The surface this nanobody covers on its target, an HxlR family transcriptional regulator from Negativicutes, takes in a helix, neighbouring strands and a proline-rich loop. It mixes exposed arginines with nonpolar side chains. The structures described here are computed, and every gain or loss in binding is a prediction, not a measurement.

Target sequence: MYAFNSKQYECPFDCFIDILKGKWRTTILLLLAQKPQRFAQLQRQIGGISAKVLSENLQVLEANTILHREVYPTVPPTVEYSLTEKGTVLIHIMNDINEWSHTYLINE

Starting nanobody: QVQLVESGGGLVQAGGSLRLSCAASGFSVSNEDMYWYRQAPGKEREWVAAILLDKNRKEYADSVKGRFTISRDNAKNTVYLQMNSLKPEDTAVYYCYVKMDDDYWGQGTQVTVSA

Computed backbone of the complex, before any changes:
């Protein structure tokens, strides 16, 4: 058994699944792979997502250190989200899974 | 079309209060970071207050902290700046601002604080 986020798992792979199973989480990560972005920029690019849902998904990804939230002391102040090193590695894995899915699940 | 229209400016004695309004159209204020700036005669435009979507953060320039309050009313699609304990140094044209794909500024509203 493996402990992660106050839960017990038989396989570490199930931790990965739990992190990414939110409807918008993969989309958020792919957008942040392009560049750091503000909350409003992410929401605008993810059509149909509410601010509440976006906030909840960002909070999960931040809590697991997959993305970083930075409050810059500029004038005016800004808040940006970016991928951590962990998040960047995860994107490479996600790209491989996306390619596999396209080949073996979509192209039938 | 994105448009911002400020109102509520005027002449007020030092120590008084005013509430500025910024009526937005072409977008929802609930979906954007919103800002107030001001420009005194002969000076550069300076940031005054911000209301950010991220965690509903409200931020203020040091010169107005504790005296000014930014808020929004999503039903009226309007952002407010409540200005209390006004000083002659607060005399300026006040602008509402939003950054989307482009920068959008209102026309401004004059605030004049007499001694």
């Amino acid at each position: 058994m493996y402990a992660f986020n106050s839960k017990q798992y038989e396989c570490p792979f199930d931790c990965f699944i739990d992190i990414l199973k939110g409807k918008w989480r993969t989309t958020i990560l792919l957008l942040l792979a392009q560049k750091p972005q503000r909350f409003a920029q992410l929401q605008r690019q993810i059509g149909g997502i509410s601010a509440k849902v976006l906030s909840e998904n960002l909070q999960v990804l931040e809590a697991n250190t997959i993305l970083h939230r930075e409050v810059y002391p500029t004038v005016p102040p800004t808040v940006e989200y970016s991928l951590t090193e962990k998040g960047t590695v995860l994107i490479h894995i996600m790209n491989d899974i996306n390619e596999w899915s396209h080949t073996y699940l979509i192209n039938e | 079309q994105v448009q911002l229209v400020e109102s509520g400016g005027g002449l007020v004695q030092a120590g008084g209060s005013l509430r500025l309004s910024c009526a937005a159209s072409g977008f929802s204020v609930s979906n954007e970071d919103m800002y107030w700036y001001r420009q005194a005669p002969g000076k550069e435009r300076e940031w005054v207050a911000a209301i950010l979507l991220d965690k509903n953060r409200k931020e203020y320039a040091d010169s107005v902290k504790g005296r000014f309050t930014i808020s929004r009313d999503n039903a009226k699609n309007t952002v407010y700046l409540q200005m209390n304990s006004l000083k002659p140094e607060d005399t300026a044209v006040y602008y509402c601002y939003v950054k989307m794909d482009d920068d959008y500024w209102g026309q401004g509203t004059q605030v004049t604080v007499s001694a």

Numbering runs sequentially along each chain and follows no antibody scheme. At the start, the binder's CDR1 residues Glu32 and Asp33 form salt bridges with target Arg44 and Arg38, respectively. Binder Tyr35 and framework Trp47 rest on the proline-rich loop, while CDR2 reaches the helix and strands.

What happens with tryptophan in place of Glu59, in the binder's CDR2? Predicted affinity decreases. The glutamate lies against target Pro77, whereas the variant cannot be placed reliably on the target, so there are no new contacts to explain the loss.

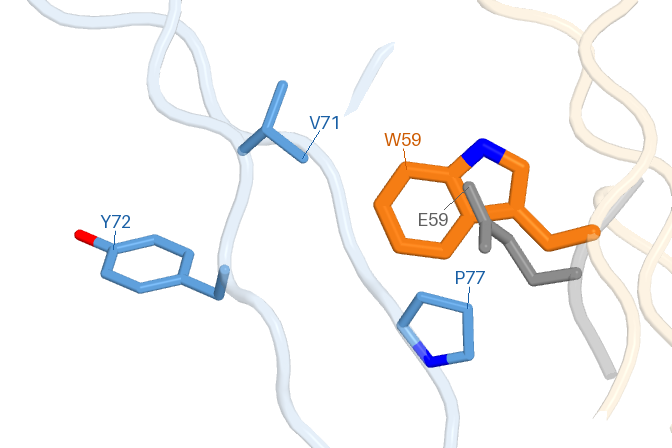
Tryptophan in place of Glu59 near target Val71, Tyr72 and Pro77, with the old side chain gray, the new one orange and the target's residues blue. Throughout, dashed lines are the polar contacts of just the one model drawn; some don't hold up in repeat predictions, and the text doesn't count them.

What about glutamate in place of Lys99, in CDR3? This variant is a better predicted binder. The lysine only grazes target Arg38, while the glutamate forms a salt bridge with it, and the opposite charges probably account for the gain. Glu99 is carried forward in the best design so far.

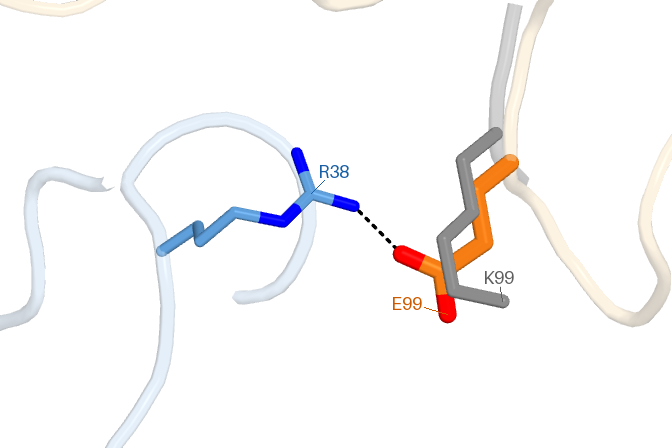
Glutamate in place of Lys99, beside target Arg38.

Can the binder take valine in place of Leu53, tryptophan in place of Glu59 and glutamine in place of Met100 together? Predicted affinity decreases sharply. Valine keeps leucine's contacts with target Phe39 and Ala40, position 100 still just brushes target Arg44, and tryptophan extends from target Pro77 to Thr78 and Val79. However, binder Asp54 stops nestling against target Val79 and Tyr81, and binder Lys55 is no longer close to the like charge of target Arg69. CDR2 may have shifted, but no single replacement can be blamed.

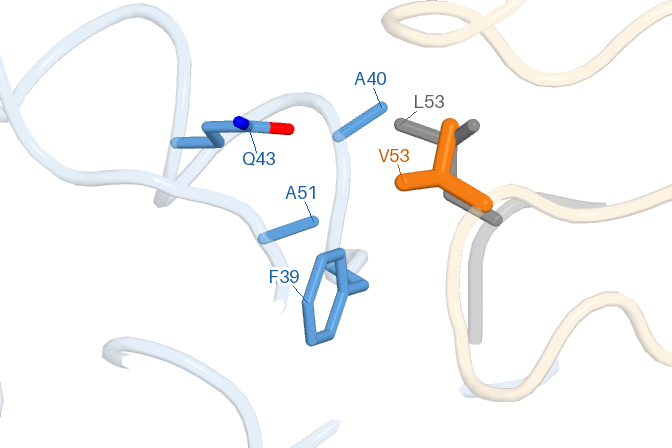
Valine in place of Leu53, with target Phe39, Ala40, Gln43 and Ala51.

How does the design fare with tyrosine in place of Leu52, isoleucine in place of Glu59 and threonine in place of Glu99? It is a much poorer predicted binder, with no dependable docked position. Leu52 had skimmed target Pro77 and Val79, and Glu59 had touched Pro77. Threonine cannot supply the charge that paired with target Arg38, one plausible contributor to the loss.

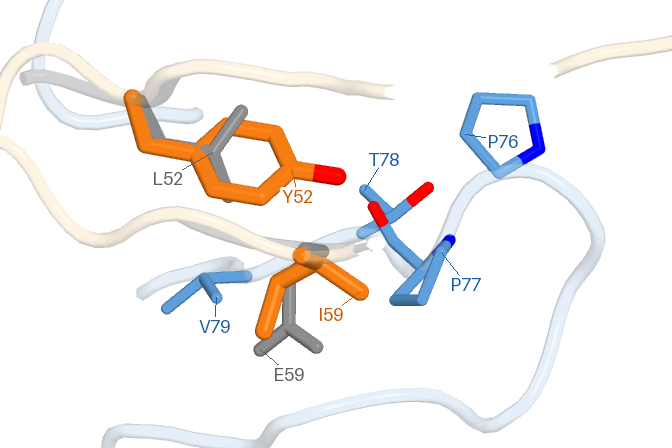
Tyrosine in place of Leu52 and isoleucine in place of Glu59, laid onto the earlier pose by target Pro76, Pro77, Thr78 and Val79.

Suppose we have valine in place of Leu53, methionine in place of Arg57 and tryptophan in place of Glu59: what then? Predicted affinity increases. Arg57 sat near a like charge, target Arg69, whereas the neutral methionine settles against target Val79, which binder Asp54 no longer touches. Tryptophan spreads from target Pro77 across Val71 and Val79, and valine keeps target Phe39 but gives up Ala40.

Less repulsion and better nonpolar cover are reasonable explanations. Since Val53 and Trp59 also appeared together in a losing variant, their value seems to depend on the rest of the binder. All three replacements join Glu99 in the best design so far.

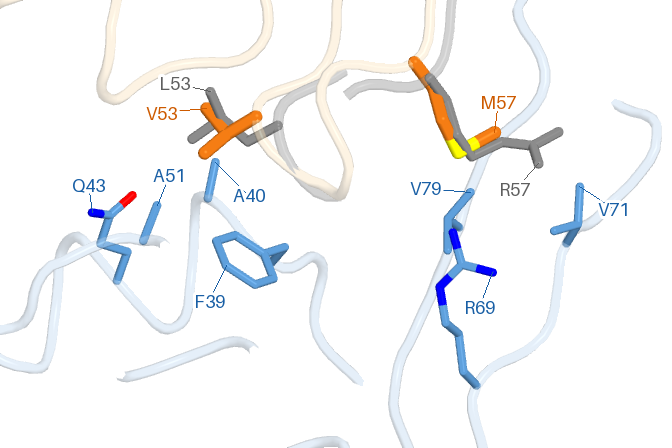
Valine in place of Leu53 and methionine in place of Arg57, with target Phe39, Ala40, Arg69, Val71 and Val79.

What does tyrosine in place of Asp33 do in CDR1? It is predicted to be very harmful. Aspartate forms a salt bridge with target Arg38, and with tyrosine the complex has no well-defined arrangement. The lost charge, the added bulk or both could be responsible.

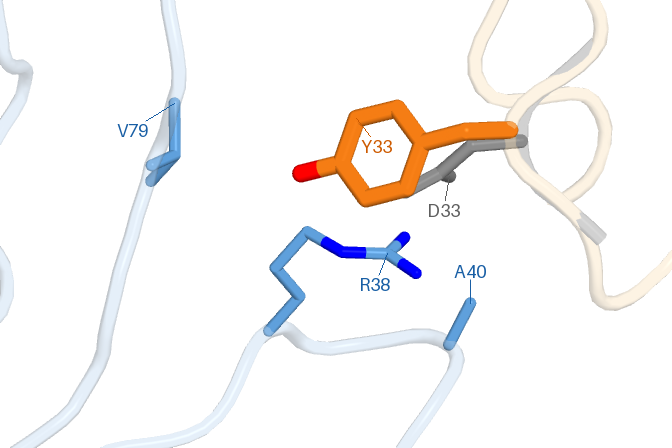
Tyrosine in place of Asp33, laid onto the earlier pose near target Arg38, Ala40 and Val79.

And serine in place of Asp33, with lysine in place of Leu52 and tryptophan in place of Asp54? Predicted affinity decreases steeply, and the binder's position becomes uncertain. Leu52 was only lightly touching target Val79, but the aspartates formed salt bridges with target Arg38 and Arg69. Removing both while adding a positive charge probably suits this arginine-rich surface badly.

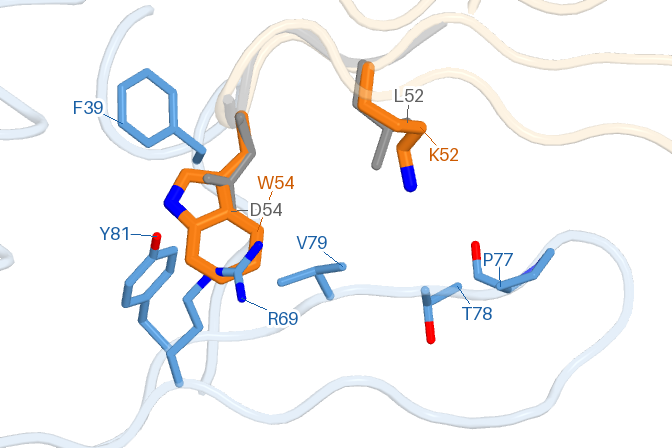
Tryptophan in place of Asp54 and lysine in place of Leu52, laid onto the earlier pose by target Phe39, Arg69, Val79 and Tyr81.

What follows from glycine in place of Glu32, tryptophan in place of Met57 and phenylalanine in place of Trp59? The result is a poorer predicted binder. Glycine gives up the salt bridge with target Arg44 and makes no lasting contact. Phenylalanine keeps target Pro77 and Val79 but misses Val71. The new tryptophan touches target Arg69 as well as Val79, yet Arg69 loses its salt bridge with binder Asp54 and its packing with Lys55. A new backbone hydrogen bond from binder Met100 to target Arg44 apparently does not make up for these losses.

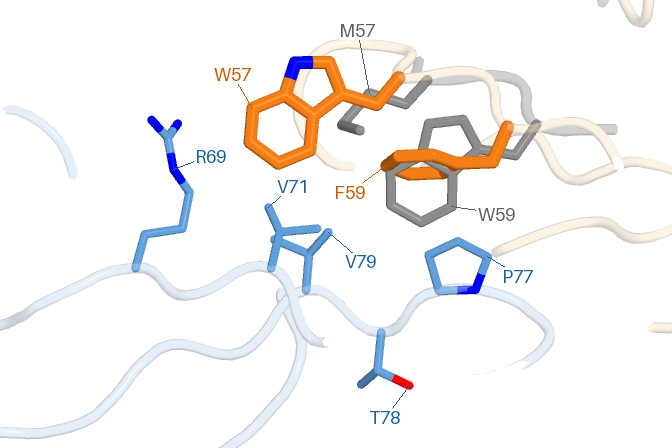
Phenylalanine in place of Trp59 and tryptophan in place of Met57, with target Arg69, Val71, Pro77 and Val79.

How about tryptophan in place of Asn31, in CDR1? The replacement is predicted to be harmful. Both side chains merely graze target Ala40 and Gln43, so the large ring gains no real contact, though that alone does not explain the decline.

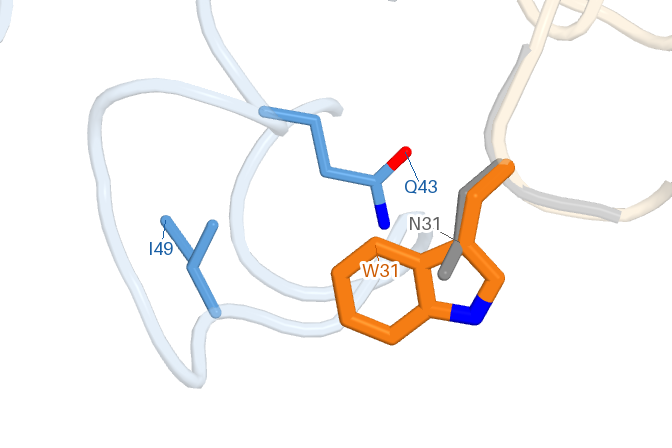
Tryptophan in place of Asn31, near target Gln43 and Ile49.

Where do glutamate in place of Trp59, methionine in place of Glu99 and leucine in place of Met100 leave the design? They make it a far poorer predicted binder. Position 59 loses its hold on target Val71, Pro77 and Val79. Position 99 trades its salt bridge with target Arg38 for faint contact with Arg38 and Arg44, while position 100 still only skims Arg44. Binder Tyr35 gains a hydrogen bond to the backbone of target Pro77, but the lost nonpolar cover and charge pairing probably outweigh it.

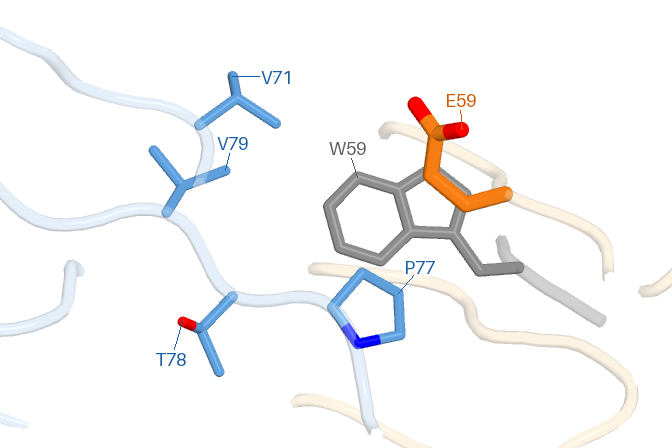
Glutamate in place of Trp59, with target Val71, Pro77, Thr78 and Val79.

What if the binder has phenylalanine in place of Leu52, glutamate in place of Val53 and leucine in place of Glu99? Predicted affinity decreases greatly, and no trustworthy complex emerges. The variant adds bulk where Leu52 brushed target Val79, puts a charge where Val53 met target Phe39, and removes an acidic partner of target Arg38. Any of these could contribute.

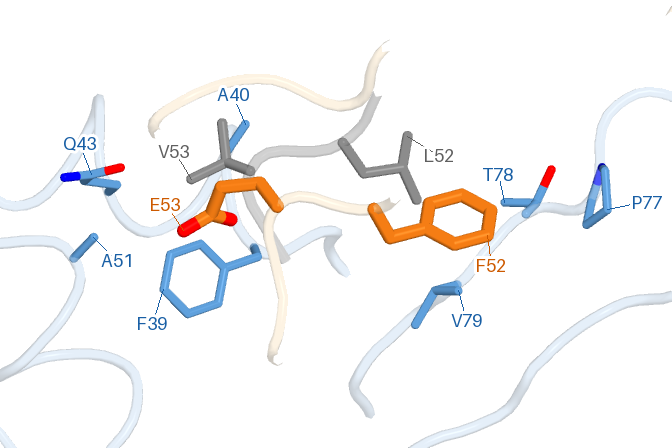
Glutamate in place of Val53 and phenylalanine in place of Leu52, with target Phe39, Ala40, Pro77 and Val79.

Can histidine serve in place of Asp54, in CDR2? It is predicted to be severely harmful. The aspartate rests against target Phe39 and Tyr81, hydrogen-bonds to Tyr81 and forms a salt bridge with target Arg69. The histidine variant has no settled placement, which suggests that a larger ring without negative charge cannot fill this role.

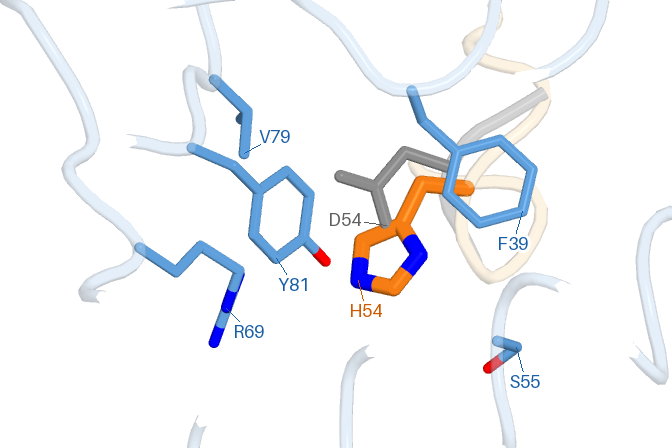
Histidine in place of Asp54, with target Phe39, Arg69, Val79 and Tyr81.

What is the effect of phenylalanine in place of Tyr35, in CDR1? This gives a poorer predicted binder. Both rings lie against target Pro76. The missing hydroxyl seems to matter, but the contacts do not show why.

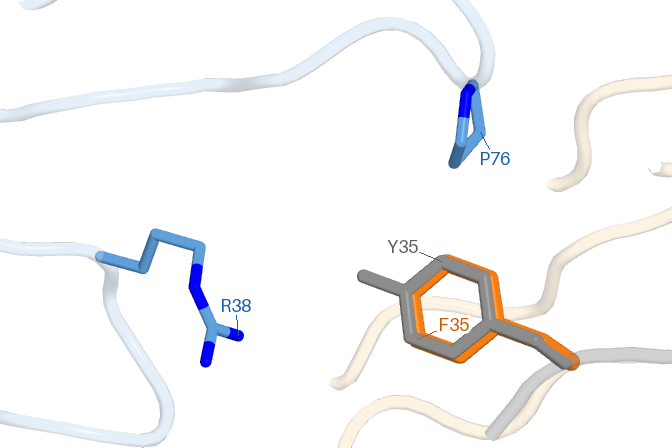
Phenylalanine in place of Tyr35, beside target Arg38 and Pro76.

How do leucine in place of Asp33, tyrosine in place of Lys55 and tyrosine in place of Met57 work together? Predicted affinity decreases by a wide margin, leaving the binder's orientation unresolved. The old residues had met target Arg38, Arg69 and Val79, respectively. The loss is consistent with a need for the Asp33 salt bridge, although the tyrosines may share responsibility.

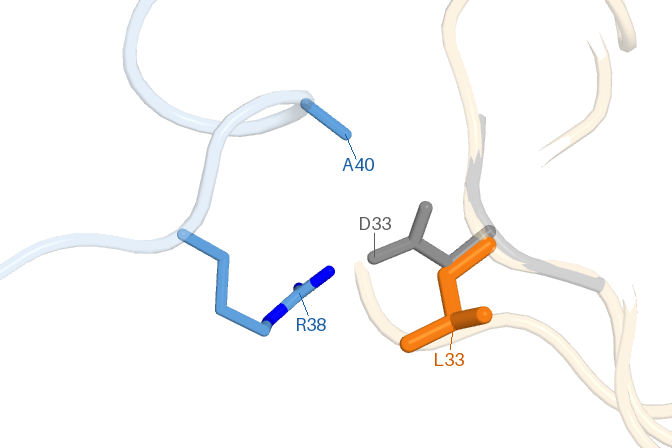
Leucine in place of Asp33, laid onto the earlier pose near target Arg38 and Ala40.

What comes of proline in place of Lys55, in CDR2? The variant is a much poorer predicted binder. Lysine touches target Arg69 despite their like charges, and proline keeps that contact without the repulsion. Binder Glu99 also gains a backbone hydrogen bond with target Arg38. These contacts do not account for the result; perhaps proline's rigid backbone strains the loop.

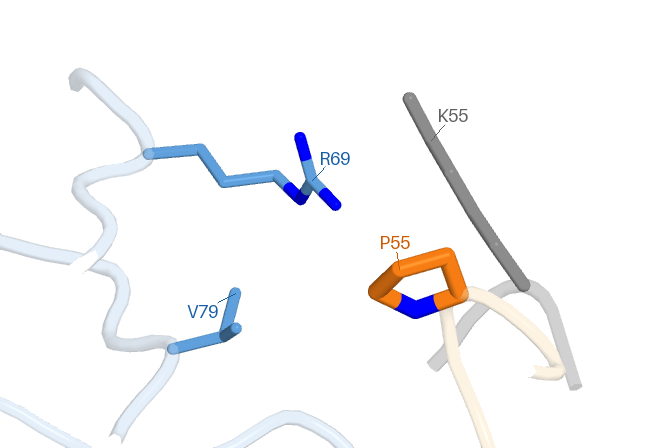
Proline in place of Lys55, with target Arg69 and Val79.

And what of lysine in place of Asp54? This is predicted to be strongly harmful, and the binder cannot be docked with any certainty. A long positive side chain replaces the short acid that engaged target Arg69 and Tyr81. As with histidine, the lost salt bridge is a likely cause, here perhaps compounded by repulsion.

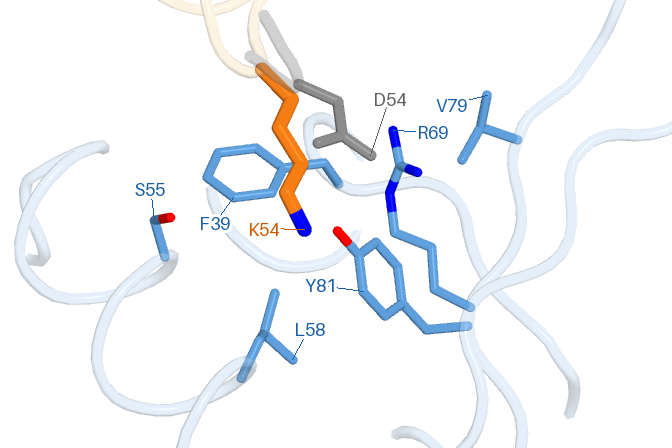
Lysine in place of Asp54, laid onto the earlier pose by target Phe39, Arg69, Val79 and Tyr81.

Does tyrosine in place of Trp59 make a difference? It is predicted to be harmless, leaving the design about level. Tyrosine keeps target Pro77 and Val79 while losing Val71, suggesting that this last contact is dispensable here. With no gain, Trp59 stays.

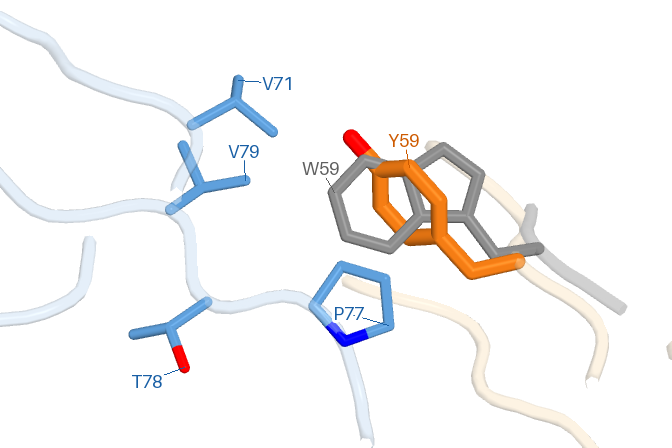
Tyrosine in place of Trp59, with target Val71, Pro77, Thr78 and Val79.

The best design overall therefore carries valine in place of Leu53, methionine in place of Arg57, tryptophan in place of Glu59 and glutamate in place of Lys99. It is a far better predicted binder than the starting nanobody, although its modelled interface is only moderately certain.

Final nanobody: QVQLVESGGGLVQAGGSLRLSCAASGFSVSNEDMYWYRQAPGKEREWVAAILVDKNMKWYADSVKGRFTISRDNAKNTVYLQMNSLKPEDTAVYYCYVEMDDDYWGQGTQVTVSA

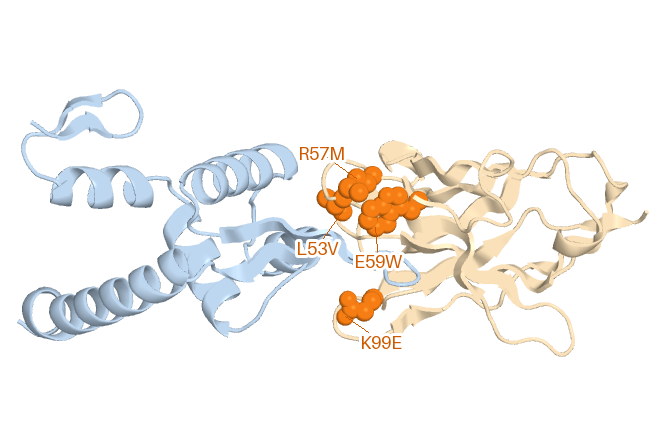
The whole final complex, with the target pale blue, the binder pale orange and the side chains that differ from the start as orange spheres.

For this target, the predictions favor acidic side chains facing the arginines: binder Asp33 and Glu99 at target Arg38, and binder Asp54 at target Arg69 and Tyr81. Binder Glu32 pairs with target Arg44, though its contribution is never isolated. Over the nonpolar surface, they favor the combination of binder Val53 against target Phe39, Met57 against target Val79, and tryptophan or tyrosine at 59 across target Pro77 and Val79. Binder Tyr35, with its hydroxyl, and Trp47, which is never varied, cover the proline-rich loop.

The predictions argue against giving up the acids at binder positions 33, 54 and 99, and against proline at 55, tryptophan at 31 or phenylalanine at 35. They also caution against adding tryptophan at 59 in isolation, since it appears in an improved design only alongside Val53 and Met57.